A surface that sets nonpolar side chains beside charged ones poses a double problem: a binder has to cover the hydrocarbon while leaving nearby polar groups with either water or a partner. The target here, a PAS domain-containing protein from Rhodospirillales, presented such a surface where its helices met its strands.

Target sequence: MVESSSDNQKNKASPRYITSRALLANCHPKIAEIFHYWNRKRGDRRMPSRSEIAPEDFVSHLPGILLVDVEGLDRNGVGIFRYRVVGTEEVALRGYDPTGRDVREGFFGPSLEDVIECYDYVRREGIFIYDPLEYETPDGRWRDESTIFLPLSEDGDTVSQIMVYSIKRDSKFTF

Starting minibinder, 75 residues: EDEDEDEEEEEEAARRLARTVSPEEMVFILLWYSPDPSEAPLIRDLYSRLNSGDIHPELRQAFLEVIRRRRRRRR

In silico complex, binder last:
Amino acid sequence: MVESSSDNQKNKASPRYITSRALLANCHPKIAEIFHYWNRKRGDRRMPSRSEIAPEDFVSHLPGILLVDVEGLDRNGVGIFRYRVVGTEEVALRGYDPTGRDVREGFFGPSLEDVIECYDYVRREGIFIYDPLEYETPDGRWRDESTIFLPLSEDGDTVSQIMVYSIKRDSKFTF
Amino acid sequence: EDEDEDEEEEEEAARRLARTVSPEEMVFILLWYSPDPSEAPLIRDLYSRLNSGDIHPELRQAFLEVIRRRRRRRR
Repeated sequence: MVESSSDNQKNKASPRYITSRALLANCHPKIAEIFHYWNRKRGDRRMPSRSEIAPEDFVSHLPGILLVDVEGLDRNGVGIFRYRVVGTEEVALRGYDPTGRDVREGFFGPSLEDVIECYDYVRREGIFIYDPLEYETPDGRWRDESTIFLPLSEDGDTVSQIMVYSIKRDSKFTF
Repeated sequence: EDEDEDEEEEEEAARRLARTVSPEEMVFILLWYSPDPSEAPLIRDLYSRLNSGDIHPELRQAFLEVIRRRRRRRR
């Protein structure tokens, strides 16, 4: 009972996720690069459109990129997310190409529930999320993968796609 | 005059990009620029040929055409 935080905060940006430029203080350089790219493309708007993002401008990131379509809401009001374009490292990690599958069917990672909440929070709020994934594992080591979720919109309000970039931390930053 | 120099610069940039991008990344970029789901079977056919060990010349041409169109800003 010492922690007052509860599952009620899962429907909002958790304090563990970073939604501001504070992410730049301690992130992998490639996370900073893709964030700056996205932030530059949106300018003063909340989100850039898909046509304003040119993947040929960040080829070195493409292995870790996912483009995810938002196809509306399910019967519980949660977004329906589908893999549209999947980078080669993301295919390699899975051992299969999830392109065209619903995220619930093609996800690879420790918690589908957490990732759906990240996608759905981004969909609802139209803002980015940076998940540093720096937490103690049961064996006392830090998790060595971080992820940024960057929303895209065709009308400035409705999130139509989410561009996701994941990269492993450099081992030299391990404590 | 400046138009000719710009076209040569854009073409060289596109060719340079094509030399540094893997076939798999060409497919990624083609899929990204294909907003119509009905085009996905064509792009996947090109990818299937790549996975069979055949690099279809049309993959490289489709990639260059997309990059040229993108750089010319035809809107």

All structures were models, and all effects on binding were computed from them rather than measured. At the outset, the binder's second helix laid F28, I29 and W32 across a patch that included target P55, L62, I65, L67 and V85. Each variant was made from the current lead, the best design so far, and compared with it.

The first variant combined E24H and P35E. Binder E24 had rested on target T88, while P35, in a loop, had grazed target R84. The predicted effect was neutral, and the starting design was retained. Both replacements kept those contacts, suggesting that charge mattered little at either position.

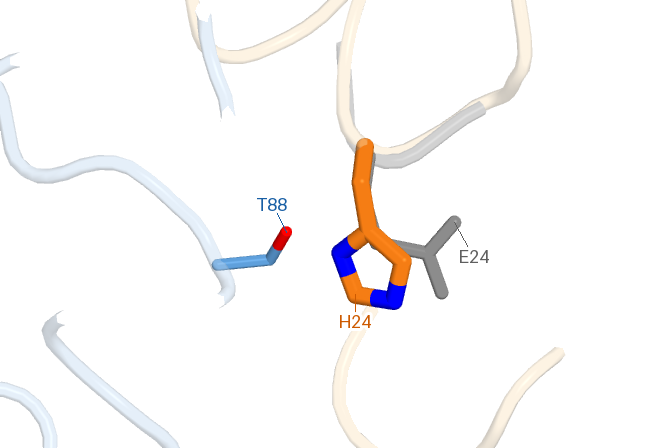
E24H beside target T88, with the old side chain in gray, the new one in orange and target residues in blue. The close-ups each come from a single predicted structure, whose polar contacts are dashed; a bond that most other predictions lack is treated as absent in the text.

Next came F28L, I29L, L31R and R44E. Binder F28 had spanned target P55, L62, I65 and V85 through G87; I29 had touched target P55, E56 and L62; L31 and R44 had met target V85 and T99, respectively. The calculation disfavored this variant. L28 reached only target V85, L29 lost target E56, and E44 disengaged. R31 formed a salt bridge to target D97, but this apparently could not offset the lost packing.

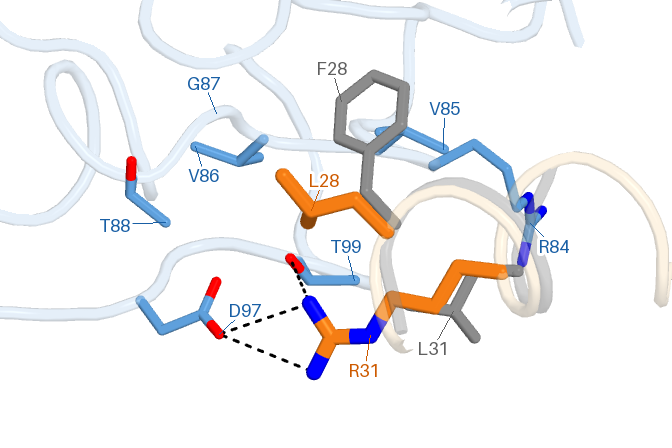
F28L and L31R with target V85, V86, G87, D97 and T99.

The third variant carried S34A, R70A and R73A. Loop residue S34 had brushed target R84; in the fourth helix, R70 had hydrogen-bonded to the backbone of target S51, and R73 had no regular partner. The result was a predicted gain, and this became the current lead. The A34 backbone now hydrogen-bonded to target R84, while A70 merely skimmed target E56. A better-seated loop may have outweighed the lost bond, although no edit was tested alone.

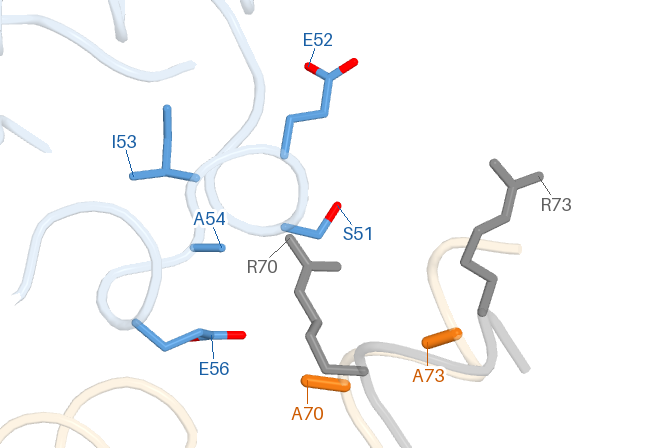
R70A and R73A near the target stretch from S51 to E56.

I29L, L31D and A34D were then introduced together. Binder I29 had lain against target P55, E56 and L62, L31 had covered target V85, and the backbones of both L31 and A34 had bonded to target R84. The variant was inferior by the score. Both bonds disappeared and L29 lost target L62, although binder R71 gained a salt bridge to target E56. Aspartate is costly to desolvate and a poor helix former, which may have unsettled this segment.

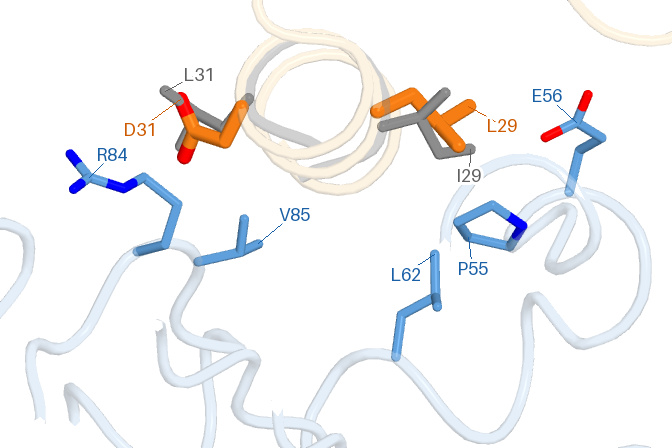
I29L and L31D with target P55, E56, L62, R84 and V85.

Another variant joined Y33N, D36W and A40T. Binder Y33 had covered target P55 and E56 and hydrogen-bonded to the latter; D36 and A40 had only glanced off target R84 and T99, respectively. The predicted effect was negative. W36 found target R84 and G100, but N33 made only marginal contacts and T40 none that lasted. Asparagine was probably too short to replace the tyrosine ring and hydroxyl.

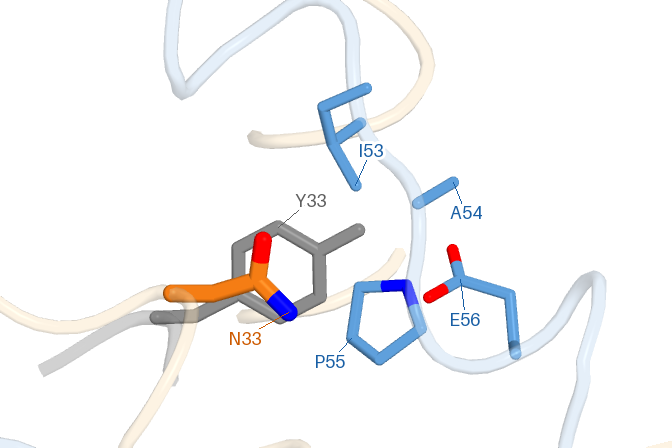
Y33N facing target I53, A54, P55 and E56.

The sixth variant comprised E25R, I29V, A34E and I67Y. Binder E25 had leaned on target V59, I29 on target P55, E56 and L62, and I67 on target E56, while A34 had bonded to target R84. A large predicted loss followed. V29 retained only target P55, whereas E34 and Y67 preserved their contacts and R25 added some, including a hydrogen bond to the backbone of target V59. Thinner packing at position 29 was a plausible cause, but the contacts did not explain so large a drop.

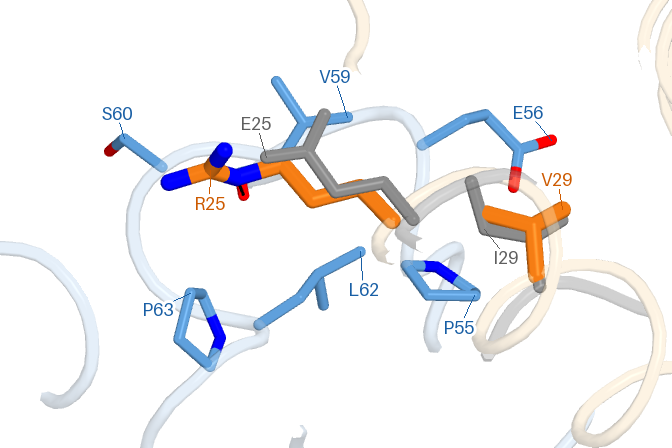
E25R and I29V among target P55, E56, V59, L62 and P63.

E25Q and R71Y altered a second-helix glutamate resting on target V59 and a fourth-helix arginine with no persistent contact. The pair was favored by the calculation and carried forward. Q25 hydrogen-bonded to the backbone of target V59 and also reached target L62; Y71 grazed target E56, and binder R74 gained a salt bridge to target D57. An amide can donate a hydrogen bond to a backbone carbonyl where a carboxylate cannot, which may have contributed.

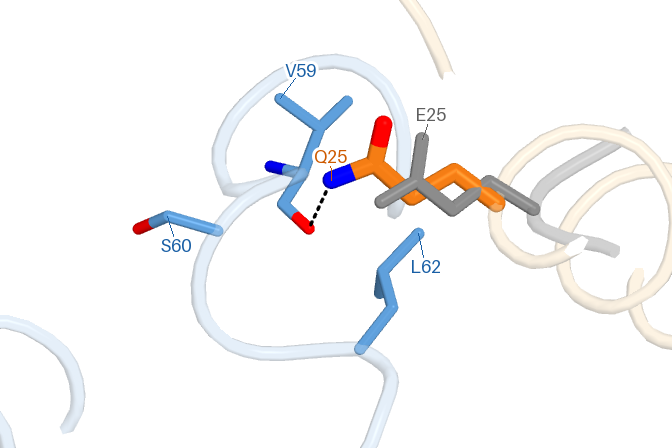
E25Q beside target V59, S60 and L62.

The eighth variant brought together E24K, Q25G, L31F and P37T. Binder E24 had touched target T88, Q25 had engaged target V59 and L62, and both the L31 backbone and P37, in the third helix, had met target R84. By the score, it was inferior to the current lead. K24 kept its contact and F31 lay on target V85, but the hydrogen bonds from positions 25 and 31 vanished, as did the salt bridge from binder R44 to target D97. Glycine may also have loosened the helix.

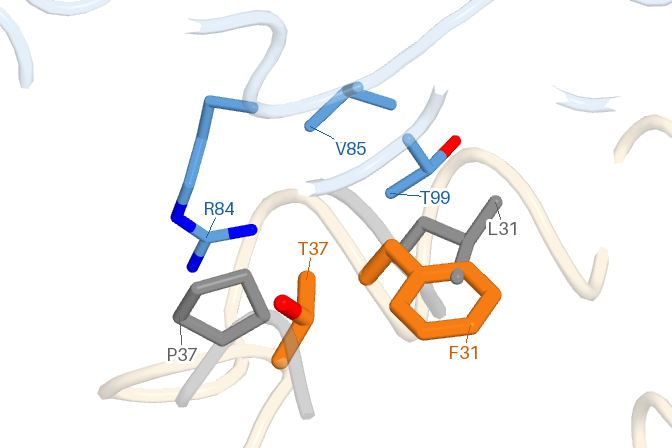
L31F and P37T with target R84, V85 and T99.

Y33L, A34D and P37D replaced the tyrosine over target P55 and E56 and two residues that had held target R84. The predicted effect was strongly negative. None of the new residues kept a stable contact, and binder L31 lost its bond to target R84. Carboxylates placed near that arginine failed to pair with it, perhaps because the loop's shape had changed.

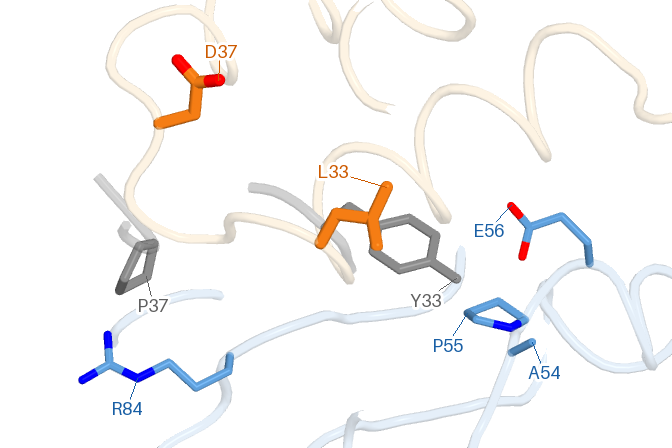
Y33L and P37D with target A54, P55, E56 and R84.

In the tenth variant the edits were I29M, L31F, A34D and R44N. Binder I29 had contacted target P55, E56 and L62, and L31 and A34 had bonded to target R84. R44, in the third helix, had paired with target D97 and hydrogen-bonded to target T99 and the V86 backbone. The calculation returned a predicted loss. M29 missed target L62, both bonds to target R84 were gone, and N44 scarcely reached target D97. A new hydrogen bond from binder Y71 to target E56 seemed too little compensation.

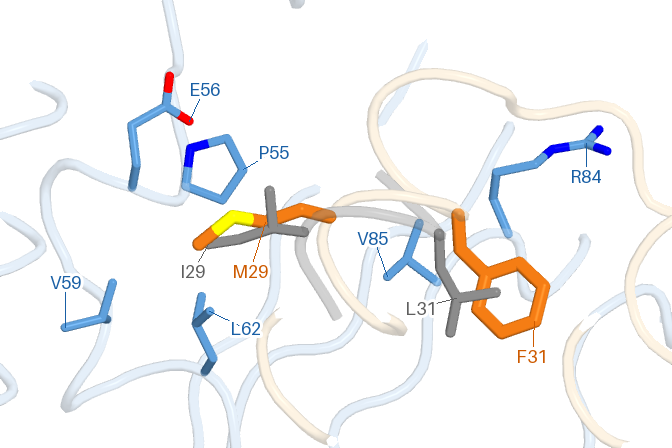
I29M and L31F with target P55, E56, L62, R84 and V85.

L31M, Y33R and R74K followed. Binder L31 had bonded to target R84, Y33 had covered target P55 and E56, and R74 had paired with target D57. This combination was disfavored by the calculation. M31 exchanged its backbone bond for packing against target V85 and T99, and K74 hardly reached target D57. R33 formed a salt bridge to target E56 but left P55, suggesting that charge pairing was an incomplete substitute for the ring.

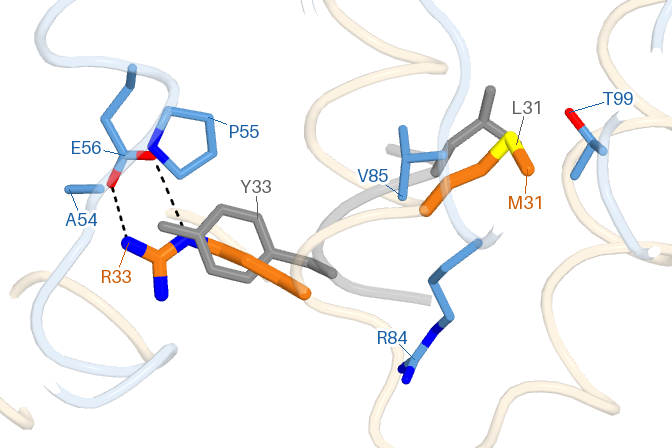
Y33R and L31M with target P55, E56, R84, V85 and T99.

The twelfth variant contained Q25M, A34M and P35Y. Binder Q25 had bonded to the backbone of target V59, and A34 to target R84, which P35 had lightly touched. It proved far inferior by the score. M25 preserved packing but could not donate the hydrogen bond. Y35 settled against target R50 and R84, while binder positions 31, 34 and 37 all lost their hold on R84. The bulkier residues had possibly displaced the loop.

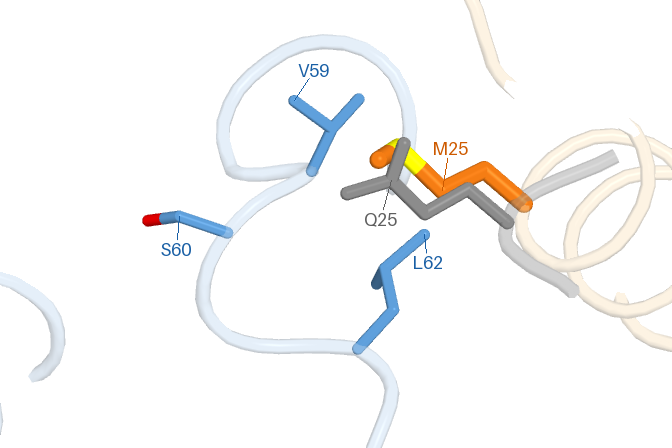
Q25M beside target V59, S60 and L62.

L31Q and P37S changed two partners of target R84, the first through its backbone and the second through packing. Their predicted effect was negative. Q31 kept the backbone bond and added contact with target V85, but S37 lost touch with the target, and binder Q25 no longer packed against target V59. The proline's ring and rigidity were plausibly missed.

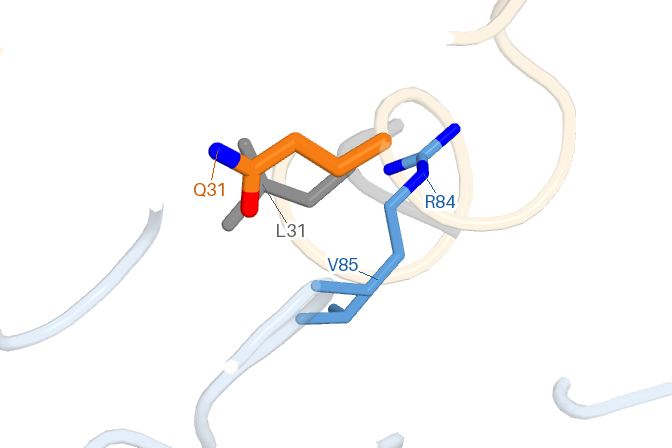
L31Q next to target R84 and V85.

S22T, L31Q, P41A and I55P formed the next variant. Of the binder residues replaced, only L31 had a consistent contact, its backbone bond to target R84. The variant was superior by the score and became the current lead. Q31 again kept that bond and lay against target V85, the other new residues stayed off the target, and binder F28 lost target P55. These contacts did not account for the gain, which may have involved the binder's own conformation. The result did point to P37S as the likelier liability in the preceding variant.

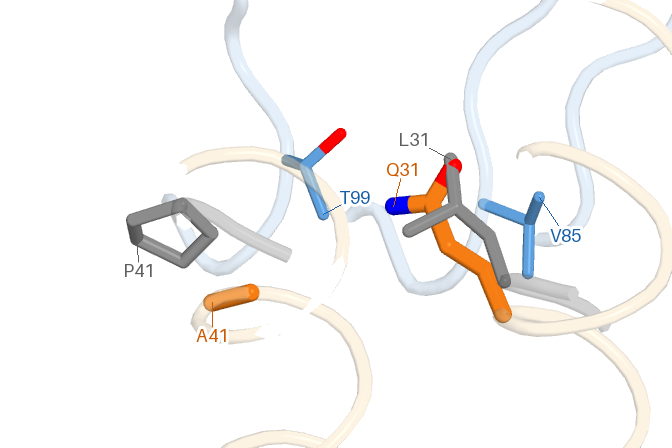
L31Q and P41A with target V85 and T99.

I67H and R74K both fell in the binder's fourth helix, where I67 had pressed on target E56 and R74 had formed salt bridges to target E56 and D57. The calculation strongly disfavored them. H67 only brushed target E56 and K74 paired with target D57 alone, although binder F28 regained target P55. Lysine's compact charge probably spanned two carboxylates less well than arginine's broad guanidinium, but the two edits were not separated.

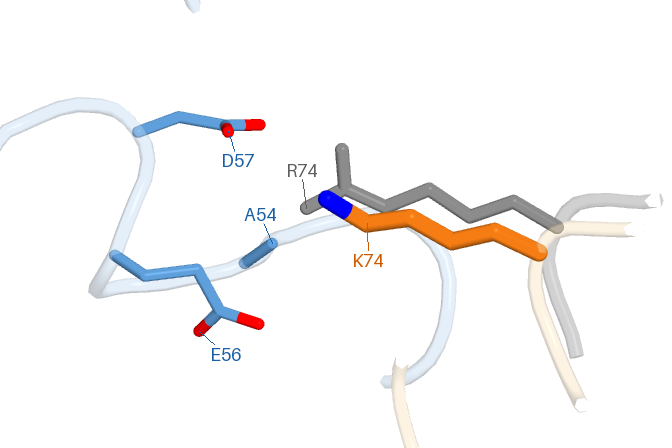
R74K near target A54, E56 and D57.

The best design overall was the fourteenth variant, a large predicted gain over the start, with a confidently modelled interface. It carried S22T, E25Q, L31Q, S34A, P41A, I55P, R70A, R71Y and R73A.

Final sequence: EDEDEDEEEEEEAARRLARTVTPEQMVFILQWYAPDPSEAALIRDLYSRLNSGDPHPELRQAFLEVIRRAYRARR

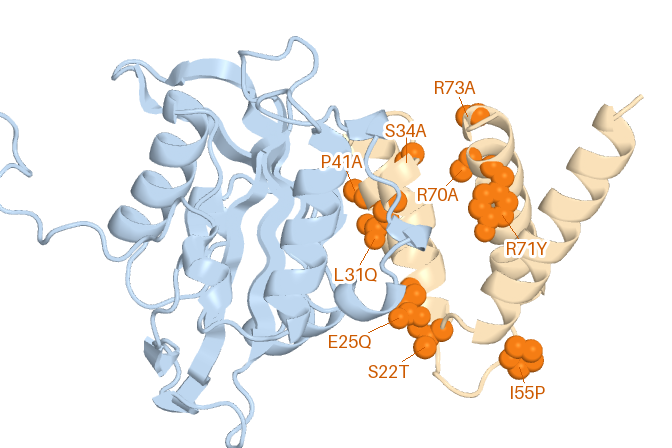
The final complex, with the target in pale blue, the binder in pale orange and side chains that differ from the start as orange spheres.

For this target, the predictions favored a helix with large nonpolar side chains at its center: F28 over target L62, I65 and V85, isoleucine at 29 between target P55 and L62, and Y33 offering both a ring to target P55 and a hydrogen bond to target E56. Binder W32 lay against target I53, P55, L67 and M163, but was never varied. Around this core they favored glutamine at 25 for the backbone of target V59, backbone bonds from positions 31 and 34 to target R84, a small residue at 34 and proline at 37. The target's acidic groups were best met by arginine at binder positions 44, for D97, and 74, for E56 and D57, with binder I67 packed alongside.

The predictions ran against variants that shrank the central side chains, put acidic or bulky residues at 34, or replaced P37, R44 or R74, even when fresh contacts appeared elsewhere. Because the edits always came in groups, each of these preferences remained an inference.